# Fitting a minibinder to the strand edge of a Spirosoma histidine kinase

A tyrosine projects from a helix beside an exposed β-strand on our target, a histidine kinase from Spirosoma, offering both a ring to pack against and a hydroxyl for hydrogen bonding. A second helix flanks the strand on its other side.

The target sequence, which may be one domain of the protein, is: MKSFHDQVRIKENFKRAKVLVIEDNDDHWLFIKRAMQQCLSEITPIRAVCPQEALTFLHEWQHQEWEIPKVIIQDLYLPNRTAGWQLLRQIKQMPIPFCQVPVIMLSSSNDSNDIMEAYAFGASSYLVKPITFDGWLTYFLELRTYWWETVSLPPLHYVL

The starting minibinder, 89 residues long, is: HIRLFAFLRSDNLDVFISLTEDGLFVEVLDNRSGEPAERFKLRPGFRADLERALRTAAELEKIIRDGTVEDARRILERENFRQLPPRRR

Predicted complex (target, then binder):
């Protein structure tokens, strides 16, 4: 059970937090954005529509270390598997602390090979895209709770 | 239902958590021992949902850097998982 002091600390931990969402499908982006606005209103979601734009953002933020995203949410198909895996590998090859930023892979694929490749390439998790808006709400509500347990750690968690 | 896979990594232990329509599973690998990963499944009668998957991940993350497989077993037993037979290599 979360106390009043815990709720204040959660809001402070999320203040100015940046989440990079790499999604080329406008309808999926709309669901993600709306769910995040409802469940994670303290954060700033930044959309990249393709790998090149995502890398541009990350390289710009790399020069301003206080701009590090708390999490990267990346679609697998950007527009295809090869491009998605290449982007994940490039992110994980960036200098510390950017290579340590958690990457959540999103995909409509249930293929166990895709799940195991996400693990092998260093993703933090793999989420099969919910079909409904309620599914997205459930995901981000539970992610908020989980992030409470780890927010004072990432990215300090990986440094410490 | 939600399908999610979480990957907790360290030099000491790796933990793979999977939530699917078949249930909630956890695999714990001791990166230094060379032993096969130990596998666990949520016991029947407990709801396999996203909340439980993420709570279990949070508890295991506390021990992946400095804990043992035995520590992970104790956490998983407390979270109502049972150990499965070893997987062949």
């Amino acid at each position: 059970m979360k106390s009043f002091h815990d709720q204040v600390r959660i809001k402070e931990n999320f203040k100015r937090a940046k989440v990079l969402v790499i999604e080329d499908n406008d309808d999926h982006w709309l669901f993600i954005k709306r769910a995040m606005q409802q469940c994670l209103s303290e954060i700033t979601p930044i959309r990249a529509v393709c790998p090149q734009e995502a890398l541009t953002f990350l390289h710009e933020w790399q020069h301003q270390e206080w701009e590090i995203p708390k999490v990267i949410i990346q679609d697998l198909y950007l527009p295809n598997r090869t491009a998605g895996w290449q982007l994940l590998r490039q992110i994980k090859q960036m200098p510390i602390p950017f290579c340590q930023v958690p990457v959540i892979m999103l995909s409509s694929s249930n293929d166990s090979n895709d799940i195991m490749e996400a693990y092998a390439f260093g993703a933090s998790s793999y989420l099969v895209k919910p079909i409904t808006f309620d599914g997205w709400l459930t995901y981000f509500l539970e992610l908020r709770t989980y992030w409470w347990e780890t927010v004072s750690l990432p990215p300090l968690h990986y440094v410490l | 239902h939600i399908r999610l896979f979480a990957f907790l990594r360290s030099d000491n232990l790796d933990v793979f958590i999977s939530l699917t329509e078949d249930g909630l599973f956890v695999e714990v690998l001791d990166n230094r021992s060379g032993e096969p990963a130990e596998r666990f499944k949520l016991r029947p009668g407990f709801r396999a949902d996203l909340e439980r998957a993420l709570r279990t991940a949070a508890e295991l993350e506390k021990i992946i850097r400095d804990g043992t497989v035995e520590d992970a077993r104790r956490i998983l037993e407390r979270e109502n998982f049972r150990q499965l037979p070893p997987r062949r290599r």

That tyrosine is Y119. The binder's first strand pairs with the target backbone at S124, Y126 and V128, its second strand lies by target M116 and Y119, and its first helix runs along the target helix bearing T138, E142 and Y146. All structures and changes in binding described here are computed, and none is measured at the bench.

Each round modifies the current lead, initially the starting design, and a substitution is carried forward only if it improves predicted binding.

## Round 1: F5I

Binder F5, in the first strand, rests against target I115 and Y126 and shares a backbone hydrogen bond with Y126. Applied to this binder, F5I is predicted to be highly detrimental to binding. The variant cannot be placed reliably on the target. Isoleucine is hydrophobic and well suited to strands, so the likely problem is the loss of the ring's reach and flat face.

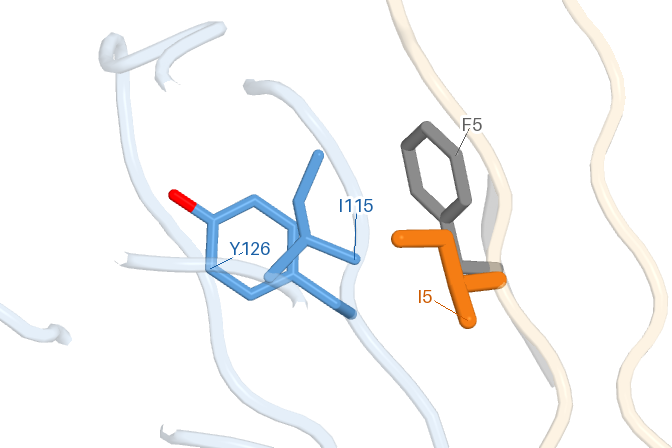
F5I overlaid on the earlier pose, with the old side chain in gray, the new one in orange, and target I115 and Y126 in blue. Here and below, any dashes link polar atoms that lie close in one sampled model; the discussion ignores those that don't recur across predictions.

## Round 2: F7V

Binder F7 sits between the target's helix and strand, touching I115, A118, Y119, S124, S125 and Y126, with its backbone bonded to S124. After F7V, the binder is expected to show a large loss in affinity relative to the current lead. No convincing complex emerges, probably because valine is too short to fill this recess.

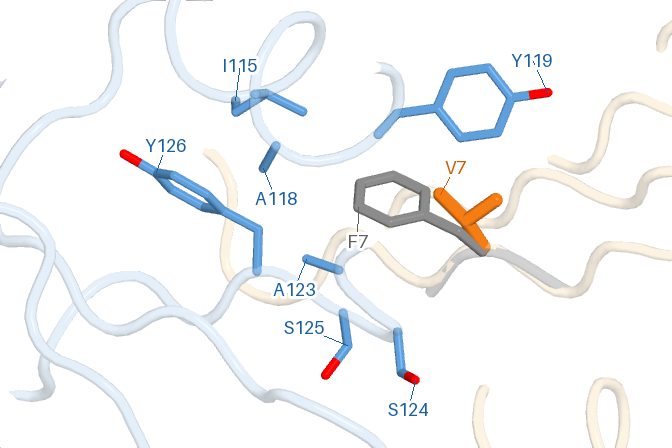
F7V superimposed on the earlier pose, among target I115, A118, Y119 and A123 through Y126.

## Round 3: R3F

Near the start of the first strand, binder R3 hydrogen bonds to target N110, contacts N110 and V128, and pairs with the V128 backbone. As for R3F, modelled binding is essentially unaffected, and arginine stays. Phenylalanine gives up N110 but keeps both interactions with V128, which suggests that the N110 contact contributes little.

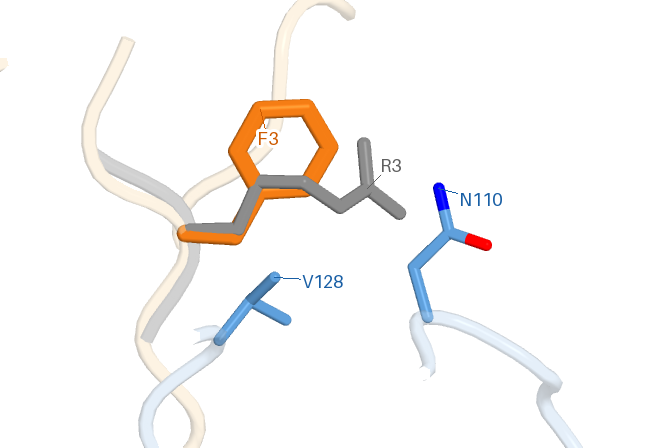
R3F beside target N110 and V128.

## Round 4: R9F

At the other end of that strand, binder R9 lies against target Y119 and G122 and hydrogen bonds to the backbone of Y119 and A123. With R9F in place, predicted binding is much weaker than for the current lead. There is no dependable pose to inspect, but a broad, rigid ring may be a poor match for the exposed backbone where the target helix ends.

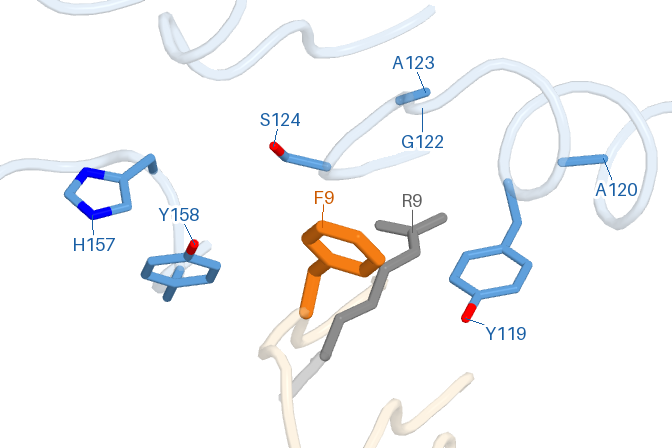
R9F with target Y119, A120, G122 through S124, H157 and Y158.

## Round 5: D14I

Binder D14, on the second strand, makes a hydrogen bond to target Y119. By the model's reckoning, the D14I variant is a far weaker binder than the current lead. Its position on the target becomes uncertain. A carboxylate can accept a hydrogen bond from a tyrosine hydroxyl and isoleucine cannot, which plausibly accounts for the loss.

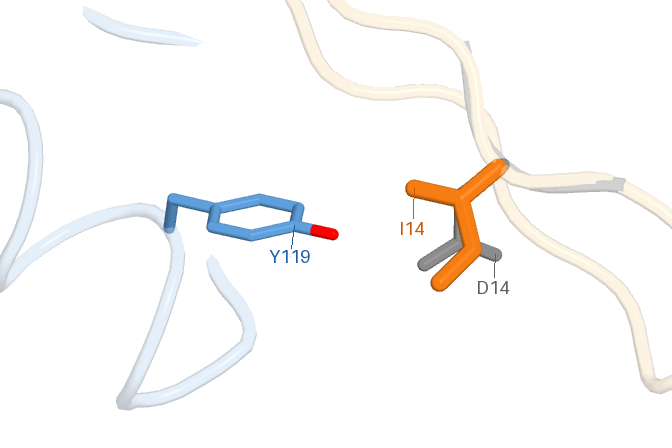
D14I laid over the earlier pose, next to target Y119.

## Round 6: I2W

Binder I2, in the loop before the first strand, leans on target T138. Here, I2W is predicted to be severely damaging to binding. No well-defined arrangement remains, and my guess is that the indole is too bulky for the space beside the target helix.

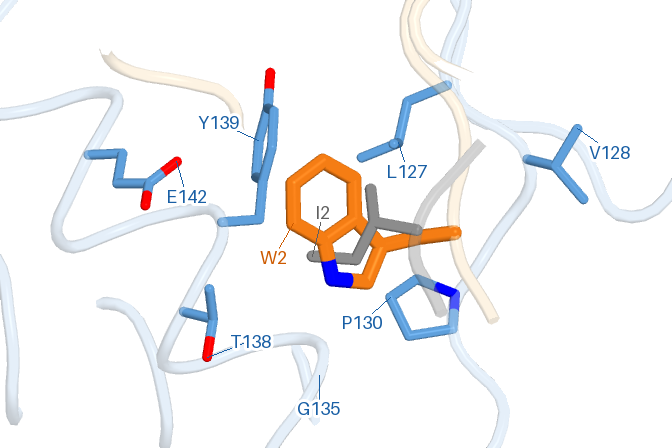
I2W amid target L127, V128, P130, G135, T138, Y139 and E142.

## Round 7: F5Y

This substitution adds a hydroxyl to the binder ring that meets target I115 and Y126. After F5Y, the binder should show roughly the same predicted affinity as the current lead, so it is not adopted here.

Tyrosine preserves the packing and the backbone bond to Y126. In the binder helix, E51 gains a hydrogen bond to target Y146 and R55 comes against that ring, while A58 loses touch with it. The hydroxyl appears to be accommodated, with no net benefit from these rearrangements.

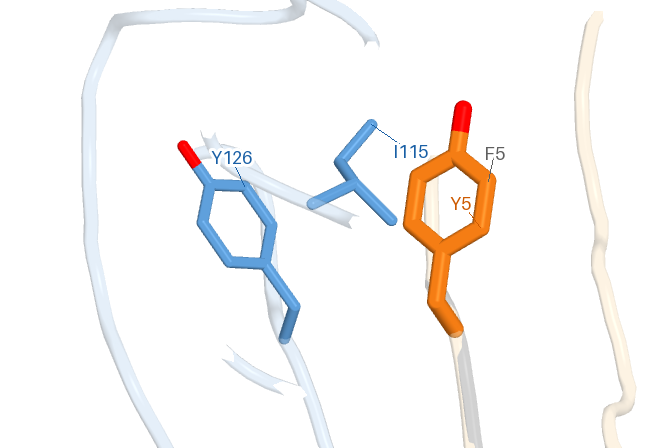
F5Y against target I115 and Y126.

## Round 8: D14W

Binder D14, the hydrogen-bond partner of target Y119, now becomes a large aromatic. In the case of D14W, computed binding suffers badly. The model finds no trustworthy placement. Since isoleucine and tryptophan differ so much in shape yet fare alike, I infer that the small polar acceptor is what matters.

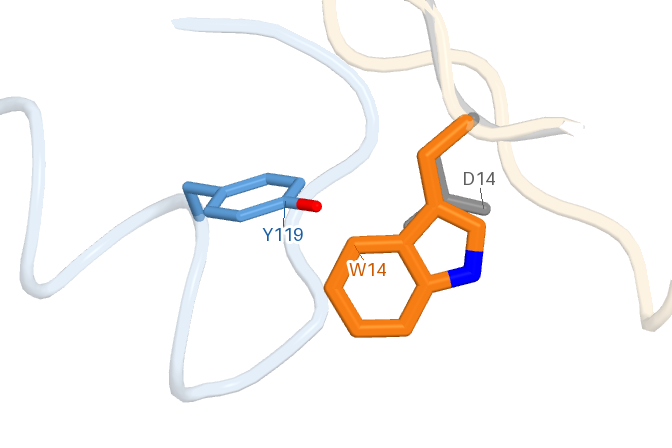
D14W mapped onto the earlier pose, alongside target Y119.

## Round 9: R65D

This substitution reverses the charge of binder R65, a loop residue with no persistent target contact. With R65D in place, binding is predicted to be far weaker than for the current lead. The complex is no longer modelled with confidence, and the contacts do not explain why. An effect on the binder's own fold or overall charge is possible.

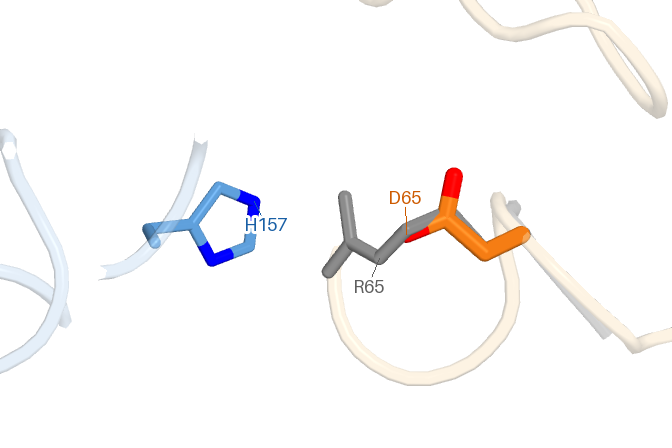
R65D overlaid on the earlier pose, with target H157.

## Round 10: F7Y

Here a hydroxyl is added to binder F7, whose ring is surrounded by target I115, A118, Y119 and S124 through Y126. The model rates the F7Y variant a much weaker binder than the current lead. It yields no reliable pose. The recess probably lacks either the room or a hydrogen-bond partner for a buried hydroxyl.

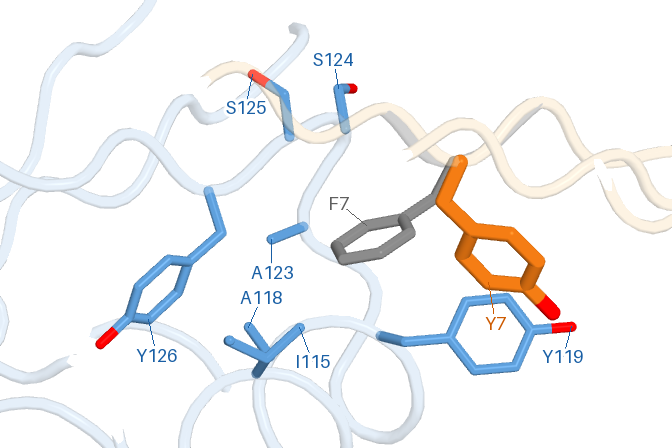
F7Y superimposed on the earlier pose, among target I115, A118, Y119 and A123 through Y126.

## Round 11: L54F

Binder L54, on the first helix, touches target E142 and Y146. Applied to this design, L54F is predicted to be beneficial for binding, and the variant becomes the current lead.

Phenylalanine keeps both contacts and also reaches target Y139 and L143. The larger ring seems to fill hydrophobic space along the target helix that leucine leaves open, bridging residues from successive turns.

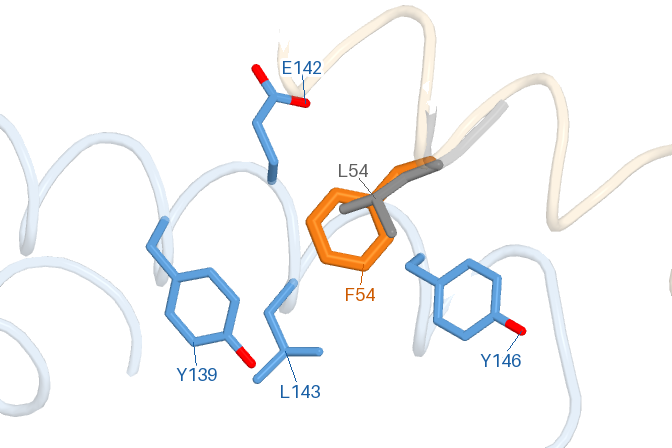
L54F with target Y139, E142, L143 and Y146.

## Round 12: F5V

In the lead carrying L54F, binder F5 still contacts target I115 and Y126. After F5V, the binder is expected to lose affinity relative to the current lead.

Valine retains I115 and the backbone bond to Y126, but no longer packs against Y126, and the pose shifts. Binder I2 leaves target T138 for I115 and a backbone hydrogen bond with N110. Binder R3 loses its packing against N110 and V128, and binder D49 approaches the like-charged target E142. As with isoleucine, a short branched side chain seems unable to do the ring's job of seating the strand.

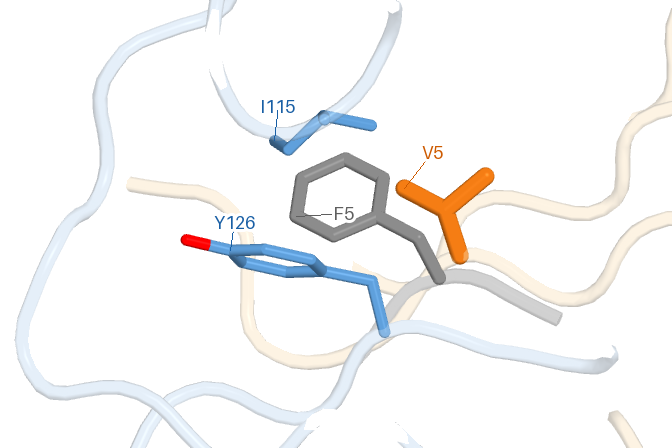
F5V beside target I115 and Y126.

## Round 13: F5Y

Tyrosine again replaces binder F5 against target I115 and Y126, this time with F54 present. With respect to F5Y, predicted binding improves, making F5Y/L54F the current lead.

Y5 has the same packing partners and backbone bond as phenylalanine, so the contacts leave the gain unexplained. The contrast with round 7 suggests that the value of a conservative substitution can depend on the rest of the interface.

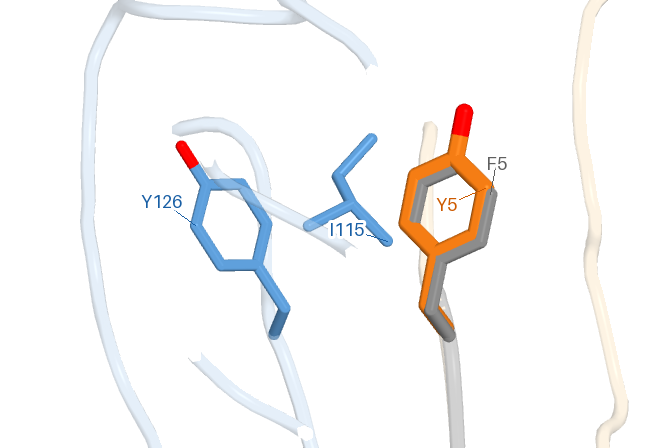
F5Y next to target I115 and Y126.

## Round 14: I2Y/Y5V

Two binder residues change together in I2Y/Y5V: I2, which now touches target G135 and T138, and Y5, which lies against I115 and Y126. With both substitutions in place, modelled binding is much weaker than for the current lead. No credible pose results. Earlier rounds give grounds to suspect both a large ring at position 2 and valine at position 5, but their shares cannot be separated here.

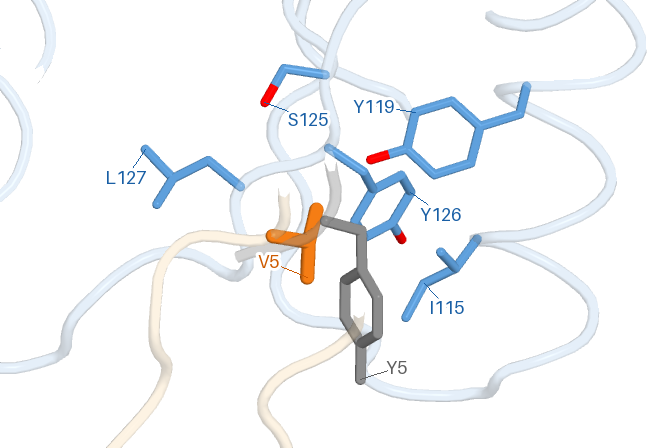
The Y5V substitution with target I115, Y119, S125, Y126 and L127.

## Round 15: F7L

Leucine replaces binder F7 in the recess lined by target I115, A118, Y119 and S124 through Y126. By the model's estimate, the F7L variant binds far more weakly than the current lead. Its placement is unresolved. With valine, tyrosine and leucine all strongly disfavored, the site appears to need a flat, nonpolar group of phenylalanine's size.

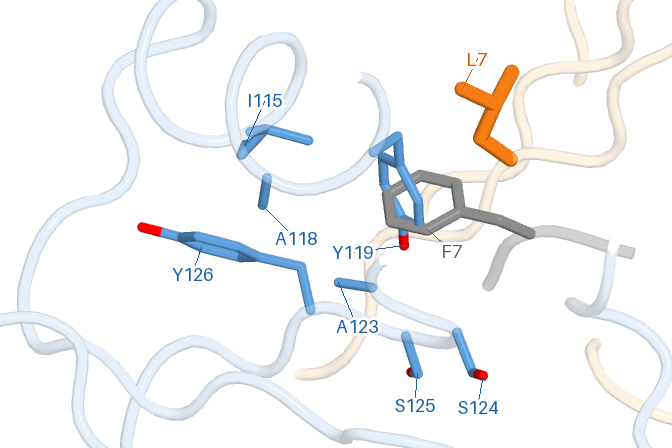
F7L laid over the earlier pose, among target I115, A118, Y119 and A123 through Y126.

## Round 16: R3E/E51K

This pair reverses two binder charges. In the current lead, R3 touches target N110 and V128, while E51 sits against target E142. Applied together, R3E/E51K is predicted to benefit binding, and both substitutions join the lead.

E3 drops N110 but keeps the packing and backbone bond with V128, and K51 still contacts E142. Replacing a negative charge with a positive one beside that glutamate plausibly relieves repulsion, although no salt bridge is evident. Neither substitution is tested alone, so the credit belongs to the pair.

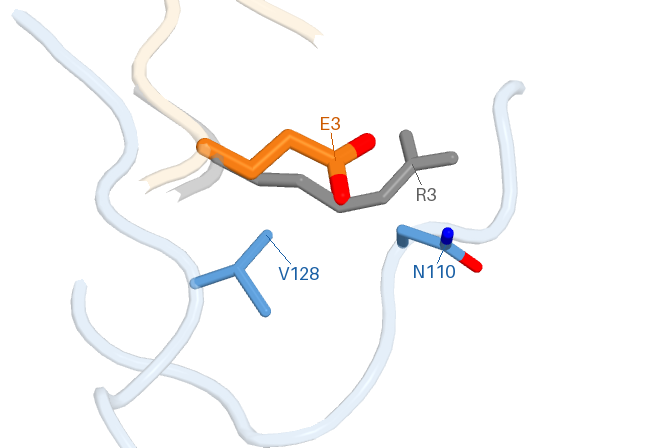
The R3E substitution beside target N110 and V128.

## Round 17: R9F

R9F is now made in the updated lead, where binder R9 still touches target Y119 and G122 and bonds to the backbone of Y119 and A123. After this substitution, the binder shows a predicted loss in affinity relative to the current lead. F9 keeps the packing against Y119 and G122 but makes neither hydrogen bond. It may be covering polar backbone groups while offering them nothing in return.

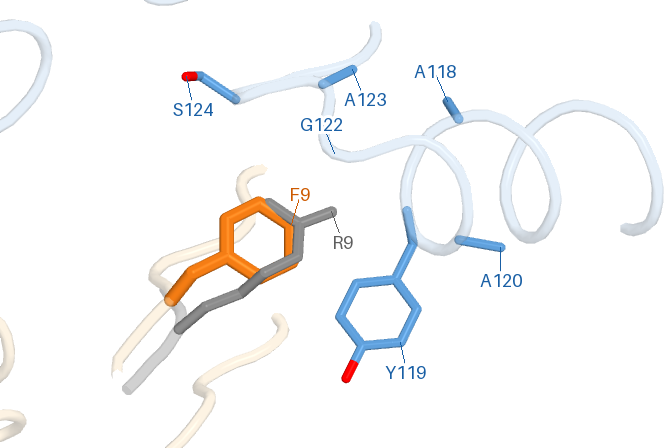
R9F near target A118 through A120 and G122 through S124.

## Round 18: R9Q

The same binder arginine, with its contacts to target Y119, G122 and A123, becomes a neutral amide. As for R9Q, computed binding is about unchanged, and the lead keeps arginine.

Q9 touches only Y119 and lacks both hydrogen bonds. Those bonds and the positive charge therefore seem dispensable in this background, and phenylalanine's penalty more likely reflects its rigid, nonpolar bulk.

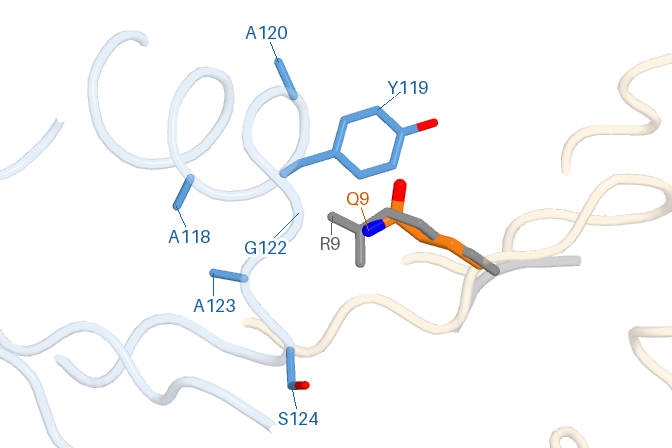
R9Q near target A118 through A120 and G122 through S124.

## The design carrying R3E/F5Y/E51K/L54F

The best design overall is the lead from round 16. It is predicted to bind far better than the start, with a confidently modelled interface.

Its sequence is: HIELYAFLRSDNLDVFISLTEDGLFVEVLDNRSGEPAERFKLRPGFRADLKRAFRTAAELEKIIRDGTVEDARRILERENFRQLPPRRR

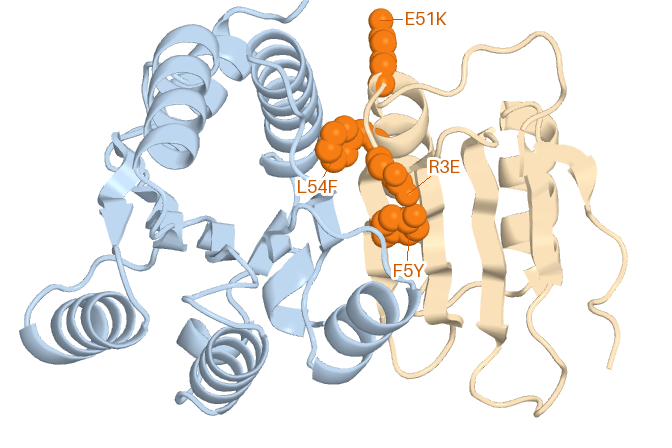
The whole final complex, with the target in pale blue, the binder in pale orange, and side chains that differ from the start as orange spheres.

## What this target wants from a binder

The predictions favor a binder strand that pairs through positions 3, 5 and 7 with the backbone of target V128, Y126 and S124. Position 7 calls for phenylalanine, and position 5 for an aromatic ring against target I115 and Y126, with tyrosine preferred once binder F54 is present. Position 3 accepts very different side chains. Around target Y119, the models favor aspartate at binder position 14 and a flexible polar residue, arginine or glutamine, at position 9.

On the binder helix, they favor phenylalanine at position 54, reaching target L143 and Y146. Lysine at position 51, beside target E142, is favored in combination with glutamate at position 3.

The predictions argue against aliphatic replacements at binder positions 5 and 7, a hydroxyl on the ring at 7, phenylalanine at 9 and hydrophobic residues at 14. They also favor keeping isoleucine over a large aromatic at position 2 and, for reasons the contacts do not reveal, arginine over aspartate at position 65.